Biochemist: The target is a HicA family toxin of a type II toxin-antitoxin system from Alphaproteobacteria.

Its sequence is: MTQIEKLYARLVKNRAAMRFADFERILKSFGFTLDRINGSHHIYKHPTVPRRLSIQPRGGQAKPYQIDQFLDMVEEFGLEMKK

The starting nanobody, numbered sequentially along its chain, is: EVQLVESGGGVVQPGGSLRLSCAASGFDFDVYPMYWYRQAAGIERELIASIGILGRTRYVDSVKGRFTISRDNSENTMYLQMNSLRAEDTGLYYCAKHKTLPKLGLFPKSTDNIVWGQGTLVTVSS

A model of the two together, with the target as the first chain:
């Protein structure tokens, strides 16, 4: 299991302890690209997802509900990690 | 070692009900979407229901409203409640998951990367 796969497994299992930078690495591994930054919000897009994902840190950490938004997109659109 | 063990199959009359269970071990159940497939004689295995890690469910049209998929992460177990059973529901029912974590879709595109249980037989006959 690769480092990014281990990080993803941790994200799924324990959302409350995910660093924001690690969450961004996971998004990129699923094919999201940064669209723009508005203040503290990092707005991501994906070619197969018809909506944006807006994320922002809370004390350097990812917000659990934003992680849940990402996971819902993965399930809804059948997203996969890039090879 | 990854194990998926189905149980709860049996013989039932049309209109009857069965509840299938899938006991999972050897992997972190919480982080995998889980699937039920079935295989009738002479037909490829077909996906019938799926449940995501957040509890989102999907069903094929032929079972919608009659079957309910659920999971209990504390017991590492997935269930399929089957109501209003019909003769065409007869077949071997398989619990399934992706081999690796990155595949989280609720409708897998192929079976190449699927781990299967042994199956439990459901027979619907008068």
């Amino acid at each position: 299991m690769t480092q990014i796969e281990k990080l993803y497994a941790r994200l799924v299992k324990n959302r409350a302890a995910m660093r924001f930078a690690d969450f961004e690495r996971i998004l990129k591994s699923f094919g999201f690209t940064l669209d723009r930054i508005n203040g503290s919000h990092h707005i991501y897009k994906h070619p197969t997802v018809p909506r944006r994902l807006s994320i922002q840190p809370r004390g350097g950490q990812a917000k659990p509900y934003q992680i849940d938004q990402f996971l819902d997109m993965v399930e809804e659109f059948g997203l996969e990690m890039k090879k | 070692e990854v194990q998926l063990v189905e149980s709860g199959g049996g013989v039932v009359q049309p209109g009857g009900s069965l509840r299938l269970s899938c006991a999972a071990s050897g992997f972190d159940f919480d982080v995998y979407p889980m699937y039920w497939y079935r295989q009738a004689a002479g037909i490829e295995r077909e996906l019938i229901a799926s449940i995501g890690i957040l509890g989102r469910t999907r069903y094929v049209d032929s079972v919608k409203g009659r079957f309910t998929i659920s999971r209990d992460n504390s017991e590492n177990t997935m269930y399929l409640q089957m109501n209003s059973l019909r003769a065409e529901d007869t077949g071997l029912y398989y619990c399934a998951k992706h081999k690796t974590l990155p595949k989280l879709g609720l409708f897998p595109k192929s079976t190449d990367n699927i781990v299967w249980g042994q199956g439990t037989l459901v027979t619907v006959s008068s």

Structural biologist: All the structures and outcomes here are computed predictions, and none has been checked by experiment.

Biochemist: The first candidate is G105N, in the binder's CDR3. What does Gly105 touch, and what happens?

Structural biologist: The starting design cannot be placed reliably on the target, so its contacts are unknown. The mutation is predicted to be helpful, making this candidate the incumbent, the design to beat. Asn105 rests against the target's Gly78 and may help settle the loop.

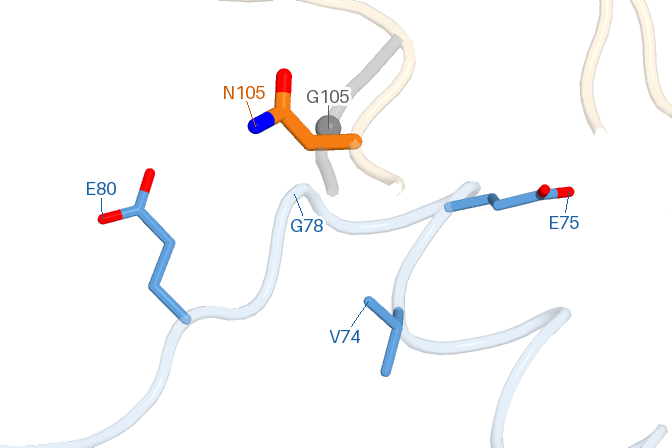
G105N, with the old residue gray, the new one orange, and the target's Val74, Glu75, Gly78 and Glu80 blue. Throughout, dashed lines are the polar contacts of just the one model drawn; a bond that most other predictions lack is treated as absent in the text.

Biochemist: What about R56K, in CDR2?

Structural biologist: Arg56 forms salt bridges with the target's Asp72 and Glu76 and lies against Glu75. The predicted effect is negative, so arginine stays. No reliable binding mode emerges with lysine. Since the charge is preserved, arginine's reach or its broad guanidinium group probably matters on this acidic helix.

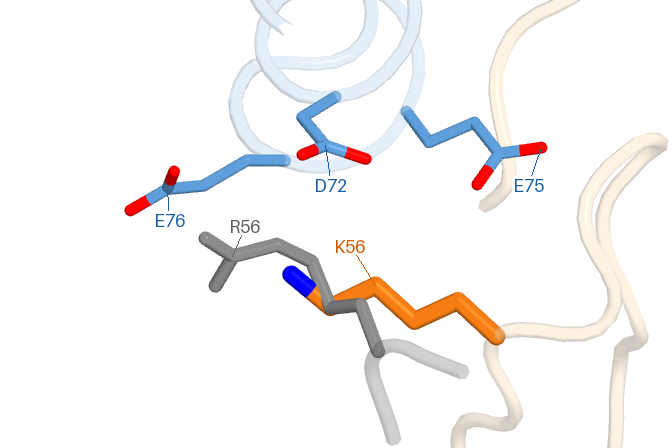
R56K beside the target's Asp72, Glu75 and Glu76.

Biochemist: And L54Q, in the same loop?

Structural biologist: Leu54 sits against the target's Leu71. The modelled interaction gets weaker, and the incumbent stands. Gln54 keeps that contact and hydrogen-bonds to the target's Arg15 and Asp72, but the binder's Arg56 loses its bridge to Glu76. The new polar bonds may not repay the cost of taking an amide out of water.

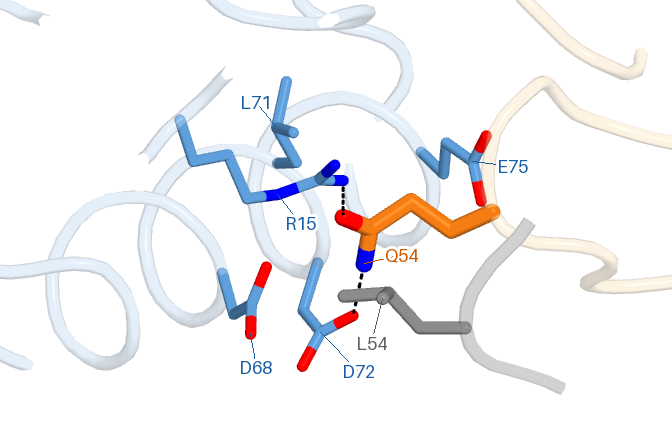
L54Q with the target's Arg15, Leu71, Asp72 and Glu75.

Biochemist: How does P102Y fare, in CDR3?

Structural biologist: Pro102 touches the target's Tyr8. The mutation is predicted to be harmless but no real help, so it is not kept. Tyr102 reaches the target's Glu5, Met81 and Lys83, hydrogen-bonding to the last. Other contacts form, while the binder's Arg56 loses its bridge to Glu76, so gains and losses may cancel.

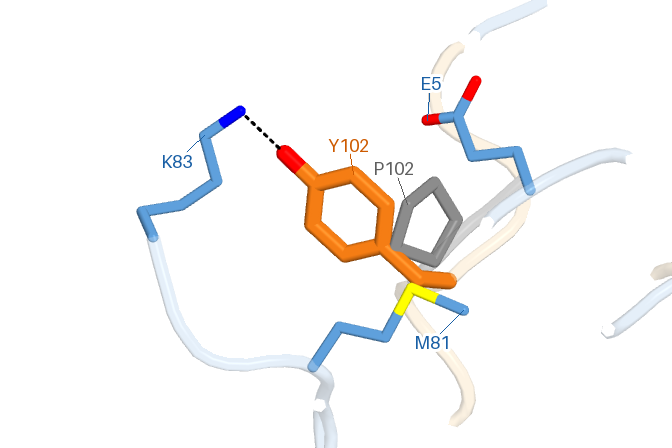
P102Y, with the old binder laid onto the new pose, near the target's Glu5, Met81 and Lys83.

Biochemist: Suppose L101V and N105H come together in CDR3.

Structural biologist: Leu101 lies on the target's Ala9, Val12 and Lys13, and Asn105 on its Gly78. The pair is predicted to be harmful and is dropped. The binder's placement becomes too uncertain to read contacts from. Valine's shorter reach or histidine's bulk could be responsible, but I cannot separate them.

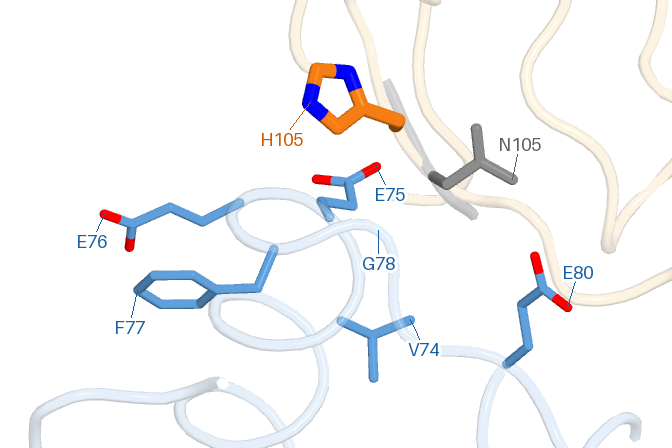
N105H with the target's Val74, Glu75, Gly78 and Glu80.

Biochemist: What does R56M do?

Structural biologist: It removes the arginine that pairs with the target's Asp72 and Glu76. The modelled interaction gets much weaker, with no trustworthy pose, so Arg56 remains. Methionine is long but neutral. Taken with lysine, that suggests both charge and shape count here.

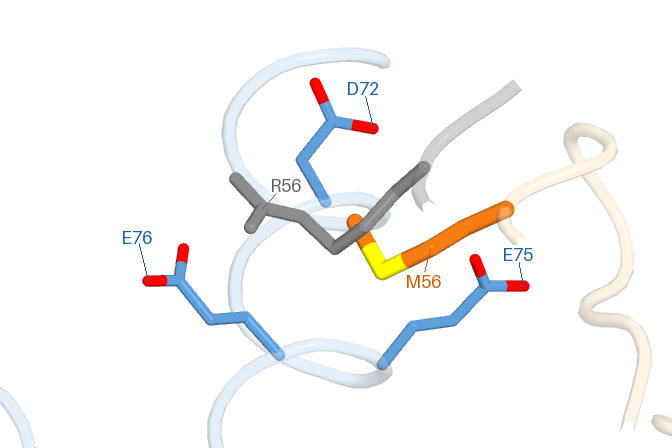
R56M near the target's Asp72, Glu75 and Glu76.

Biochemist: What about P102G?

Structural biologist: This takes away the proline ring resting on the target's Tyr8. The predicted effect is positive, and the candidate becomes the incumbent. Gly102 makes a backbone-to-backbone hydrogen bond with the target's Met81. The binder's Ile53 now meets Val12, and its Leu101 shifts from Ala9 to Glu5 and Tyr8, although its Arg56 loses the Glu76 bridge. Glycine's flexibility probably lets the two main chains line up.

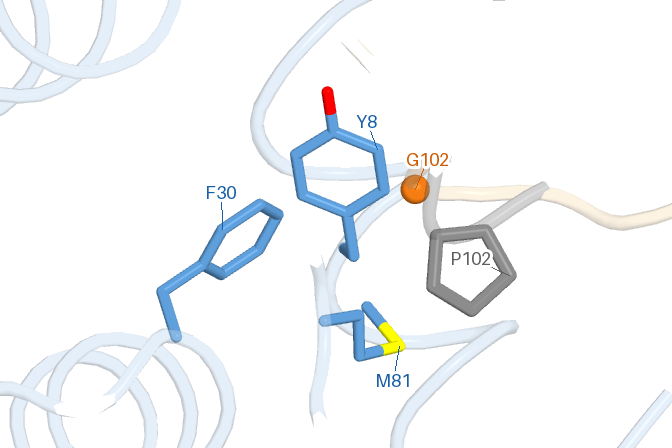
P102G, with the old binder laid onto the new pose, beside the target's Tyr8, Phe30 and Met81.

Biochemist: Next come D30S in CDR1 and L104G in CDR3.

Structural biologist: Asp30 only grazes the target's Val12 and Lys13. Leu104 touches the target's Val74 and shares a backbone hydrogen bond with its Leu79. The modelled interaction gets stronger, so both mutations join the incumbent. Ser30 stays peripheral, while Gly104 gives up the Val74 contact and keeps the bond. Less bulk may let the loop lie more comfortably, though this candidate alone cannot assign the credit.

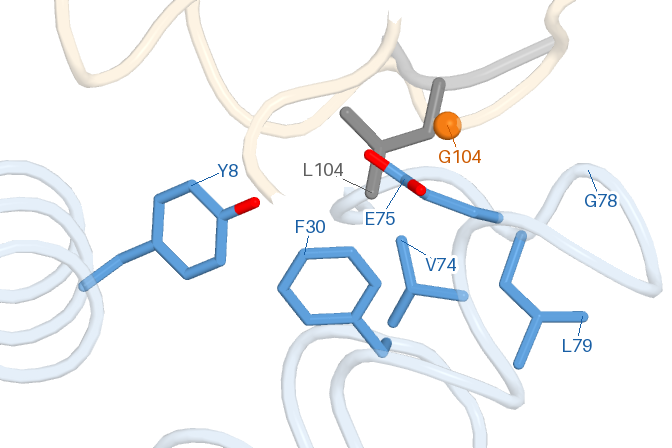
L104G with the target's Tyr8, Phe30, Val74 and Leu79.

Biochemist: And V31Q, in CDR1?

Structural biologist: Val31 nestles against Ala9, Val12 and Lys13 on a target helix. The predicted effect is strongly negative, so valine stays. Gln31 hydrogen-bonds to the backbone of Ala9, but both it and the binder's Asp28 lose their packing against Lys13, and the binder's Leu101 leaves Glu5. A compact nonpolar side chain seems to suit this patch better.

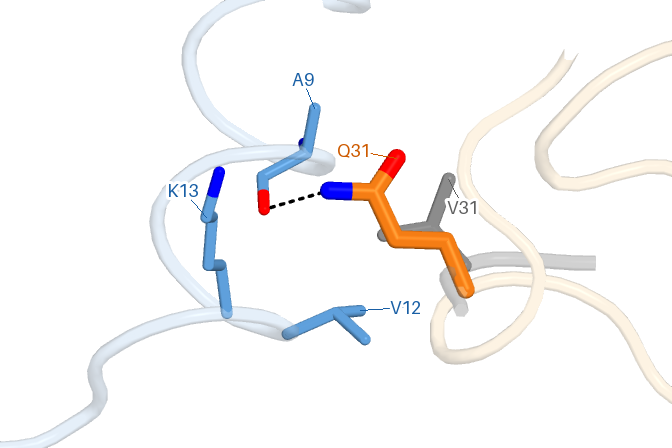
V31Q against the target's Ala9, Val12 and Lys13.

Biochemist: What happens with I53L and L54A together in CDR2?

Structural biologist: Ile53 touches the target's Val12, Leu54 covers its Leu71, Asp72 and Glu75, and both backbones hydrogen-bond to Glu75. The pair is predicted to be very harmful and is discarded. Those bonds survive and Leu53 still meets Val12, but Ala54 loses the side-chain packing. That loss is a plausible cause, though the altered branching at 53 may contribute.

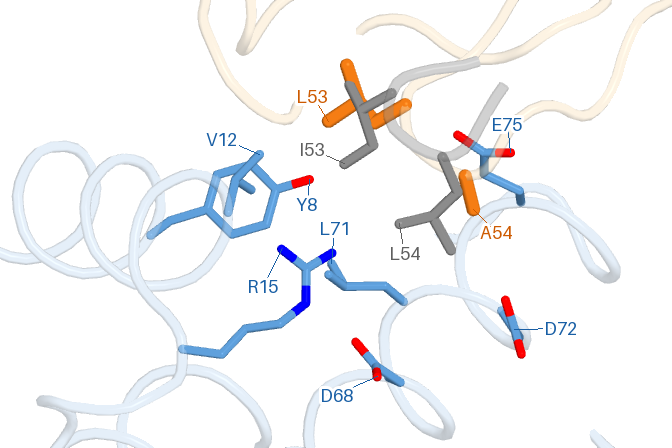
I53L and L54A with the target's Val12, Leu71, Asp72 and Glu75.

Biochemist: How about the neighbouring G52D?

Structural biologist: Gly52 just brushes the target's Glu75. The modelled interaction gets far weaker, and the incumbent holds. Asp52 puts a negative charge against that glutamate, and the binder's Ile53 and Leu54 lose their backbone bonds to it. Repulsion and crowding probably dislodge this anchor.

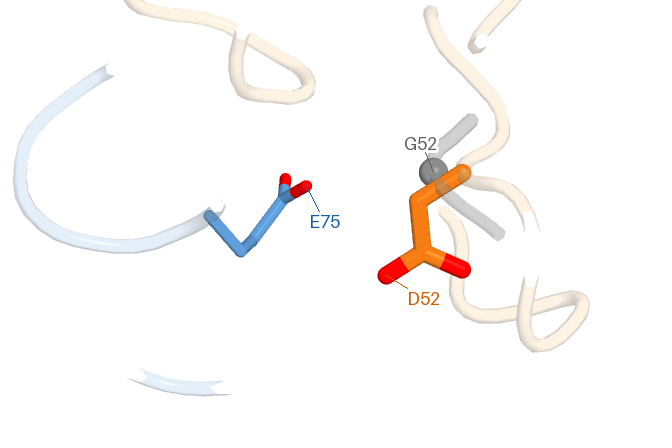
G52D next to the target's Glu75.

Biochemist: Take L101Y with K103P, in CDR3.

Structural biologist: Leu101 contacts the target's Glu5, and Lys103 forms a salt bridge with its Glu80. Their joint predicted effect is strongly negative, so neither is kept. Tyr101 reaches the target's Met1, Tyr8 and Ala9 and bonds to the backbone of Glu5, while Pro103 meets its Tyr8, Val74 and Glu75. The Glu80 bridge is gone and CDR1 loses contacts. The lost charge or a reshaped loop could explain it, but neither mutation is isolated.

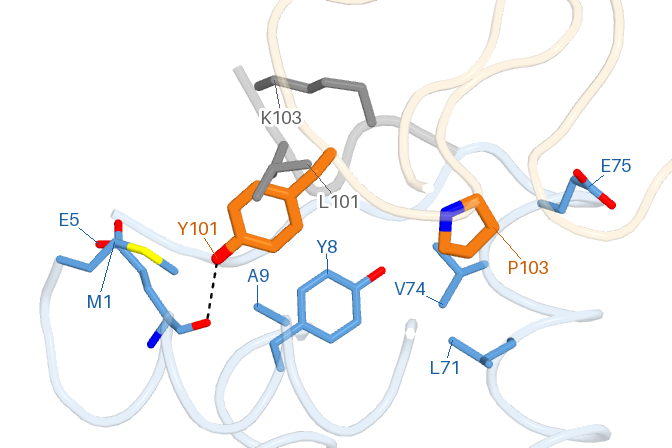
L101Y and K103P, with the old binder laid onto the new pose, near the target's Met1, Glu5, Tyr8, Val74 and Glu75.

Biochemist: And L54Y combined with G104R?

Structural biologist: Leu54 lies across the target's Leu71, Asp72 and Glu75, and Gly104 pairs with the backbone of its Leu79. This combination is predicted to be very harmful, leaving the incumbent in place. No dependable arrangement of the complex emerges. Both replacements are larger, so crowding at either site is possible, but there are no contacts to confirm it.

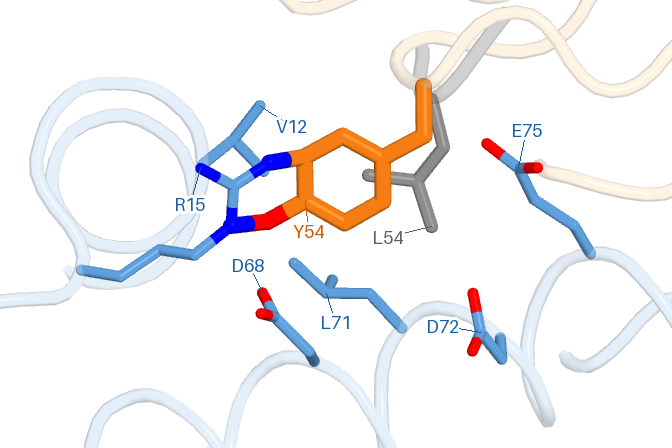
L54Y among the target's Arg15, Leu71, Asp72 and Glu75.

Biochemist: What does G102R do?

Structural biologist: Gly102 is bonded to the backbone of the target's Met81. With arginine the modelled interaction gets much weaker, so glycine stays. Arg102 keeps the bond and adds packing against the target's Glu5 and Met81, while the binder's Val31 leaves Ala9. The contacts hardly explain so large a drop, but the loop may need a conformation that glycine adopts more easily.

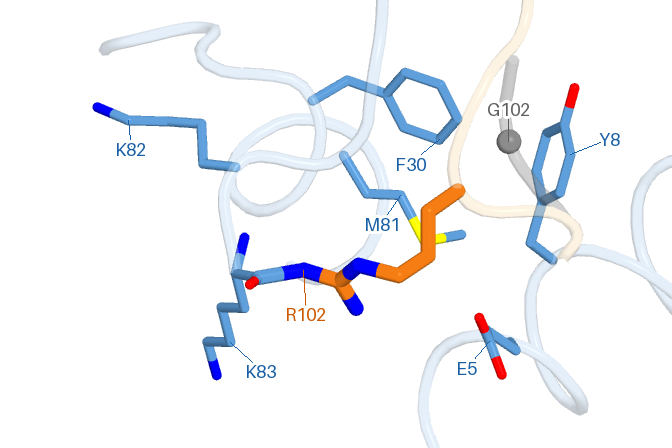
G102R with the target's Glu5, Tyr8, Phe30 and Met81.

Biochemist: What about I53N, in CDR2?

Structural biologist: Ile53 leans on the target's Val12, with its backbone bonded to Glu75. The mutation is predicted to be harmful and is not adopted. Asn53 preserves both contacts, though the binder's Leu101 loses touch with Glu5. A polar amide is probably a poorer partner for valine than a hydrocarbon is.

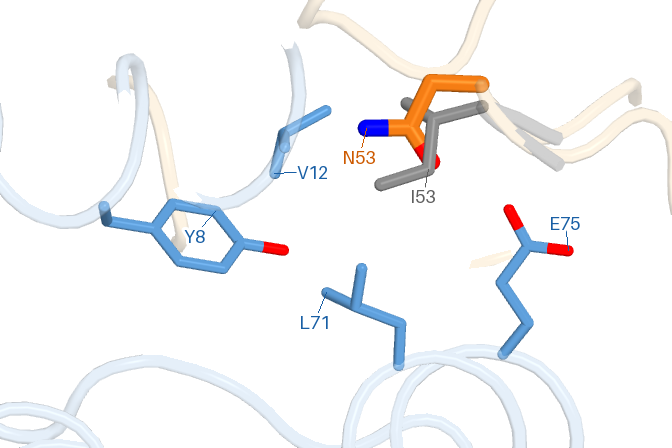
I53N near the target's Tyr8, Val12, Leu71 and Glu75.

Biochemist: How does G104V fare?

Structural biologist: Gly104 holds the target's Leu79 through a main-chain hydrogen bond. The predicted effect is strongly negative, and glycine is retained. Val104 touches the target's Val74, but the bond disappears. Branching so close to the backbone may push the two chains out of alignment.

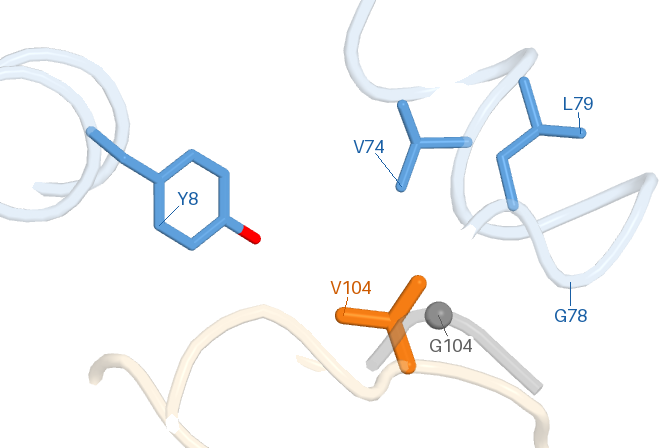
G104V beside the target's Tyr8, Val74, Gly78 and Leu79.

Biochemist: And L54E?

Structural biologist: Leu54 rests on the target's Leu71, Asp72 and Glu75. Glutamate there is predicted to be very harmful, so the incumbent is unchanged. Glu54 gains a salt bridge with the target's Arg15 but sits close to its Asp72. Repulsion and reduced packing probably outweigh the bridge. Glutamine's result also points to a preference for a nonpolar residue.

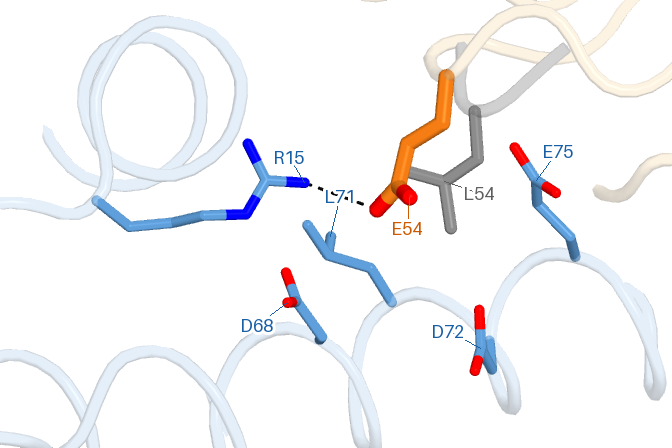
L54E with the target's Arg15, Leu71, Asp72 and Glu75.

Biochemist: Suppose I53V is paired with G104L.

Structural biologist: Ile53 contacts the target's Val12 and Glu75, and Gly104 bonds to its Leu79. The modelled interaction gets far weaker, and both mutations are dropped. Val53 keeps its contacts, whereas Leu104 packs against the target's Tyr8, Phe30 and Val74 without the backbone bond. That echoes G104V, so I suspect position 104. Still, leucine did make that bond in an earlier incumbent, and Val53 may share the blame.

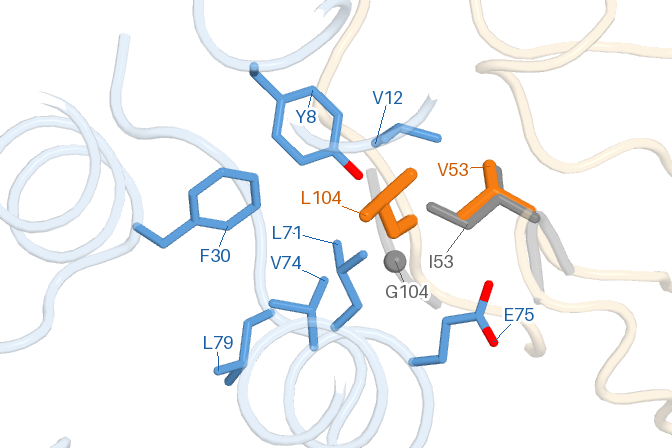
I53V and G104L with the target's Tyr8, Val12, Phe30, Val74 and Leu79.

Biochemist: What happens with G102S?

Structural biologist: Gly102 pairs with the main chain of the target's Met81. The predicted effect is strongly negative, so glycine stays. Ser102 retains the bond and even packs against Met81, so the contacts offer no explanation. Since a small side chain fares badly as well as a large one, glycine's backbone freedom may be what matters.

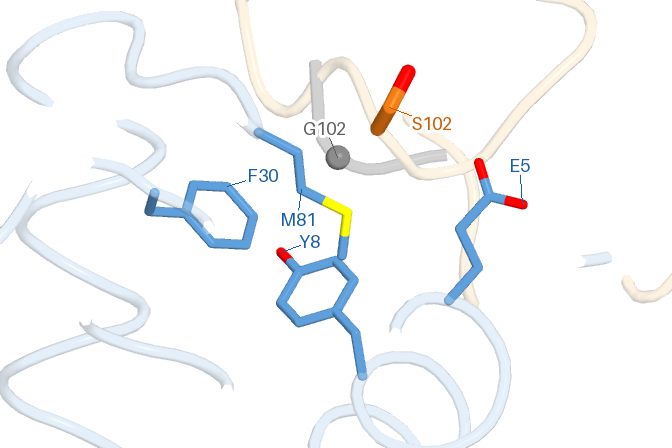
G102S near the target's Glu5, Tyr8, Phe30 and Met81.

Biochemist: Which design comes out best overall?

Structural biologist: The incumbent carrying D30S, P102G, L104G and G105N. Its modelled interaction is far stronger than the starting design's, although confidence in the predicted interface is only moderate.

Its sequence is: EVQLVESGGGVVQPGGSLRLSCAASGFDFSVYPMYWYRQAAGIERELIASIGILGRTRYVDSVKGRFTISRDNSENTMYLQMNSLRAEDTGLYYCAKHKTLGKGNLFPKSTDNIVWGQGTLVTVSS

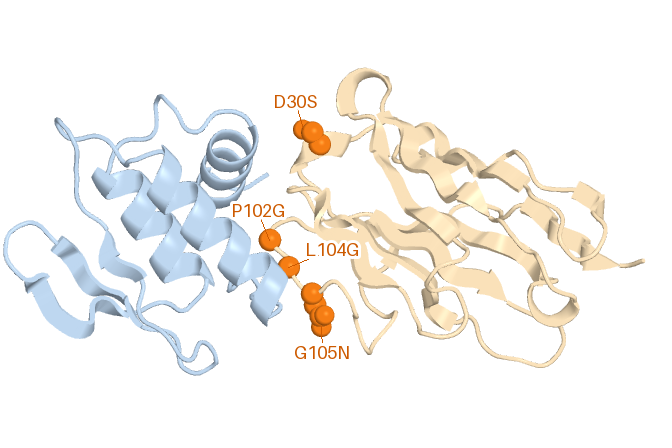
The whole final complex, with the target pale blue, the binder pale orange, and side chains that differ from the start as orange spheres.

Biochemist: So what does this target want from a binder?

Structural biologist: The predictions favor a CDR3 that pairs backbone to backbone with the target's Met81 and Leu79, using glycines at binder positions 102 and 104. Between them, Lys103 supplies a positive charge for the target's Glu80, and asparagine is preferred to glycine at 105.

In CDR2, they favor nonpolar Ile53 and Leu54 against the target's Val12 and Leu71, with both backbones bonded to its Glu75. Gly52 leaves room for that glutamate, and Arg56 forms a salt bridge with it in the final design. In CDR1, compact Val31 fits against the target's Ala9, Val12 and Lys13, while Asp28 pairs with that lysine.

They disfavor acidic residues at binder positions 52 and 54, polar replacements at 31, 53 and 54, lysine or methionine at 56, and side chains at 102 or 104. Extra contacts alone are a poor guide, since several candidates gain them and are still predicted to bind more weakly.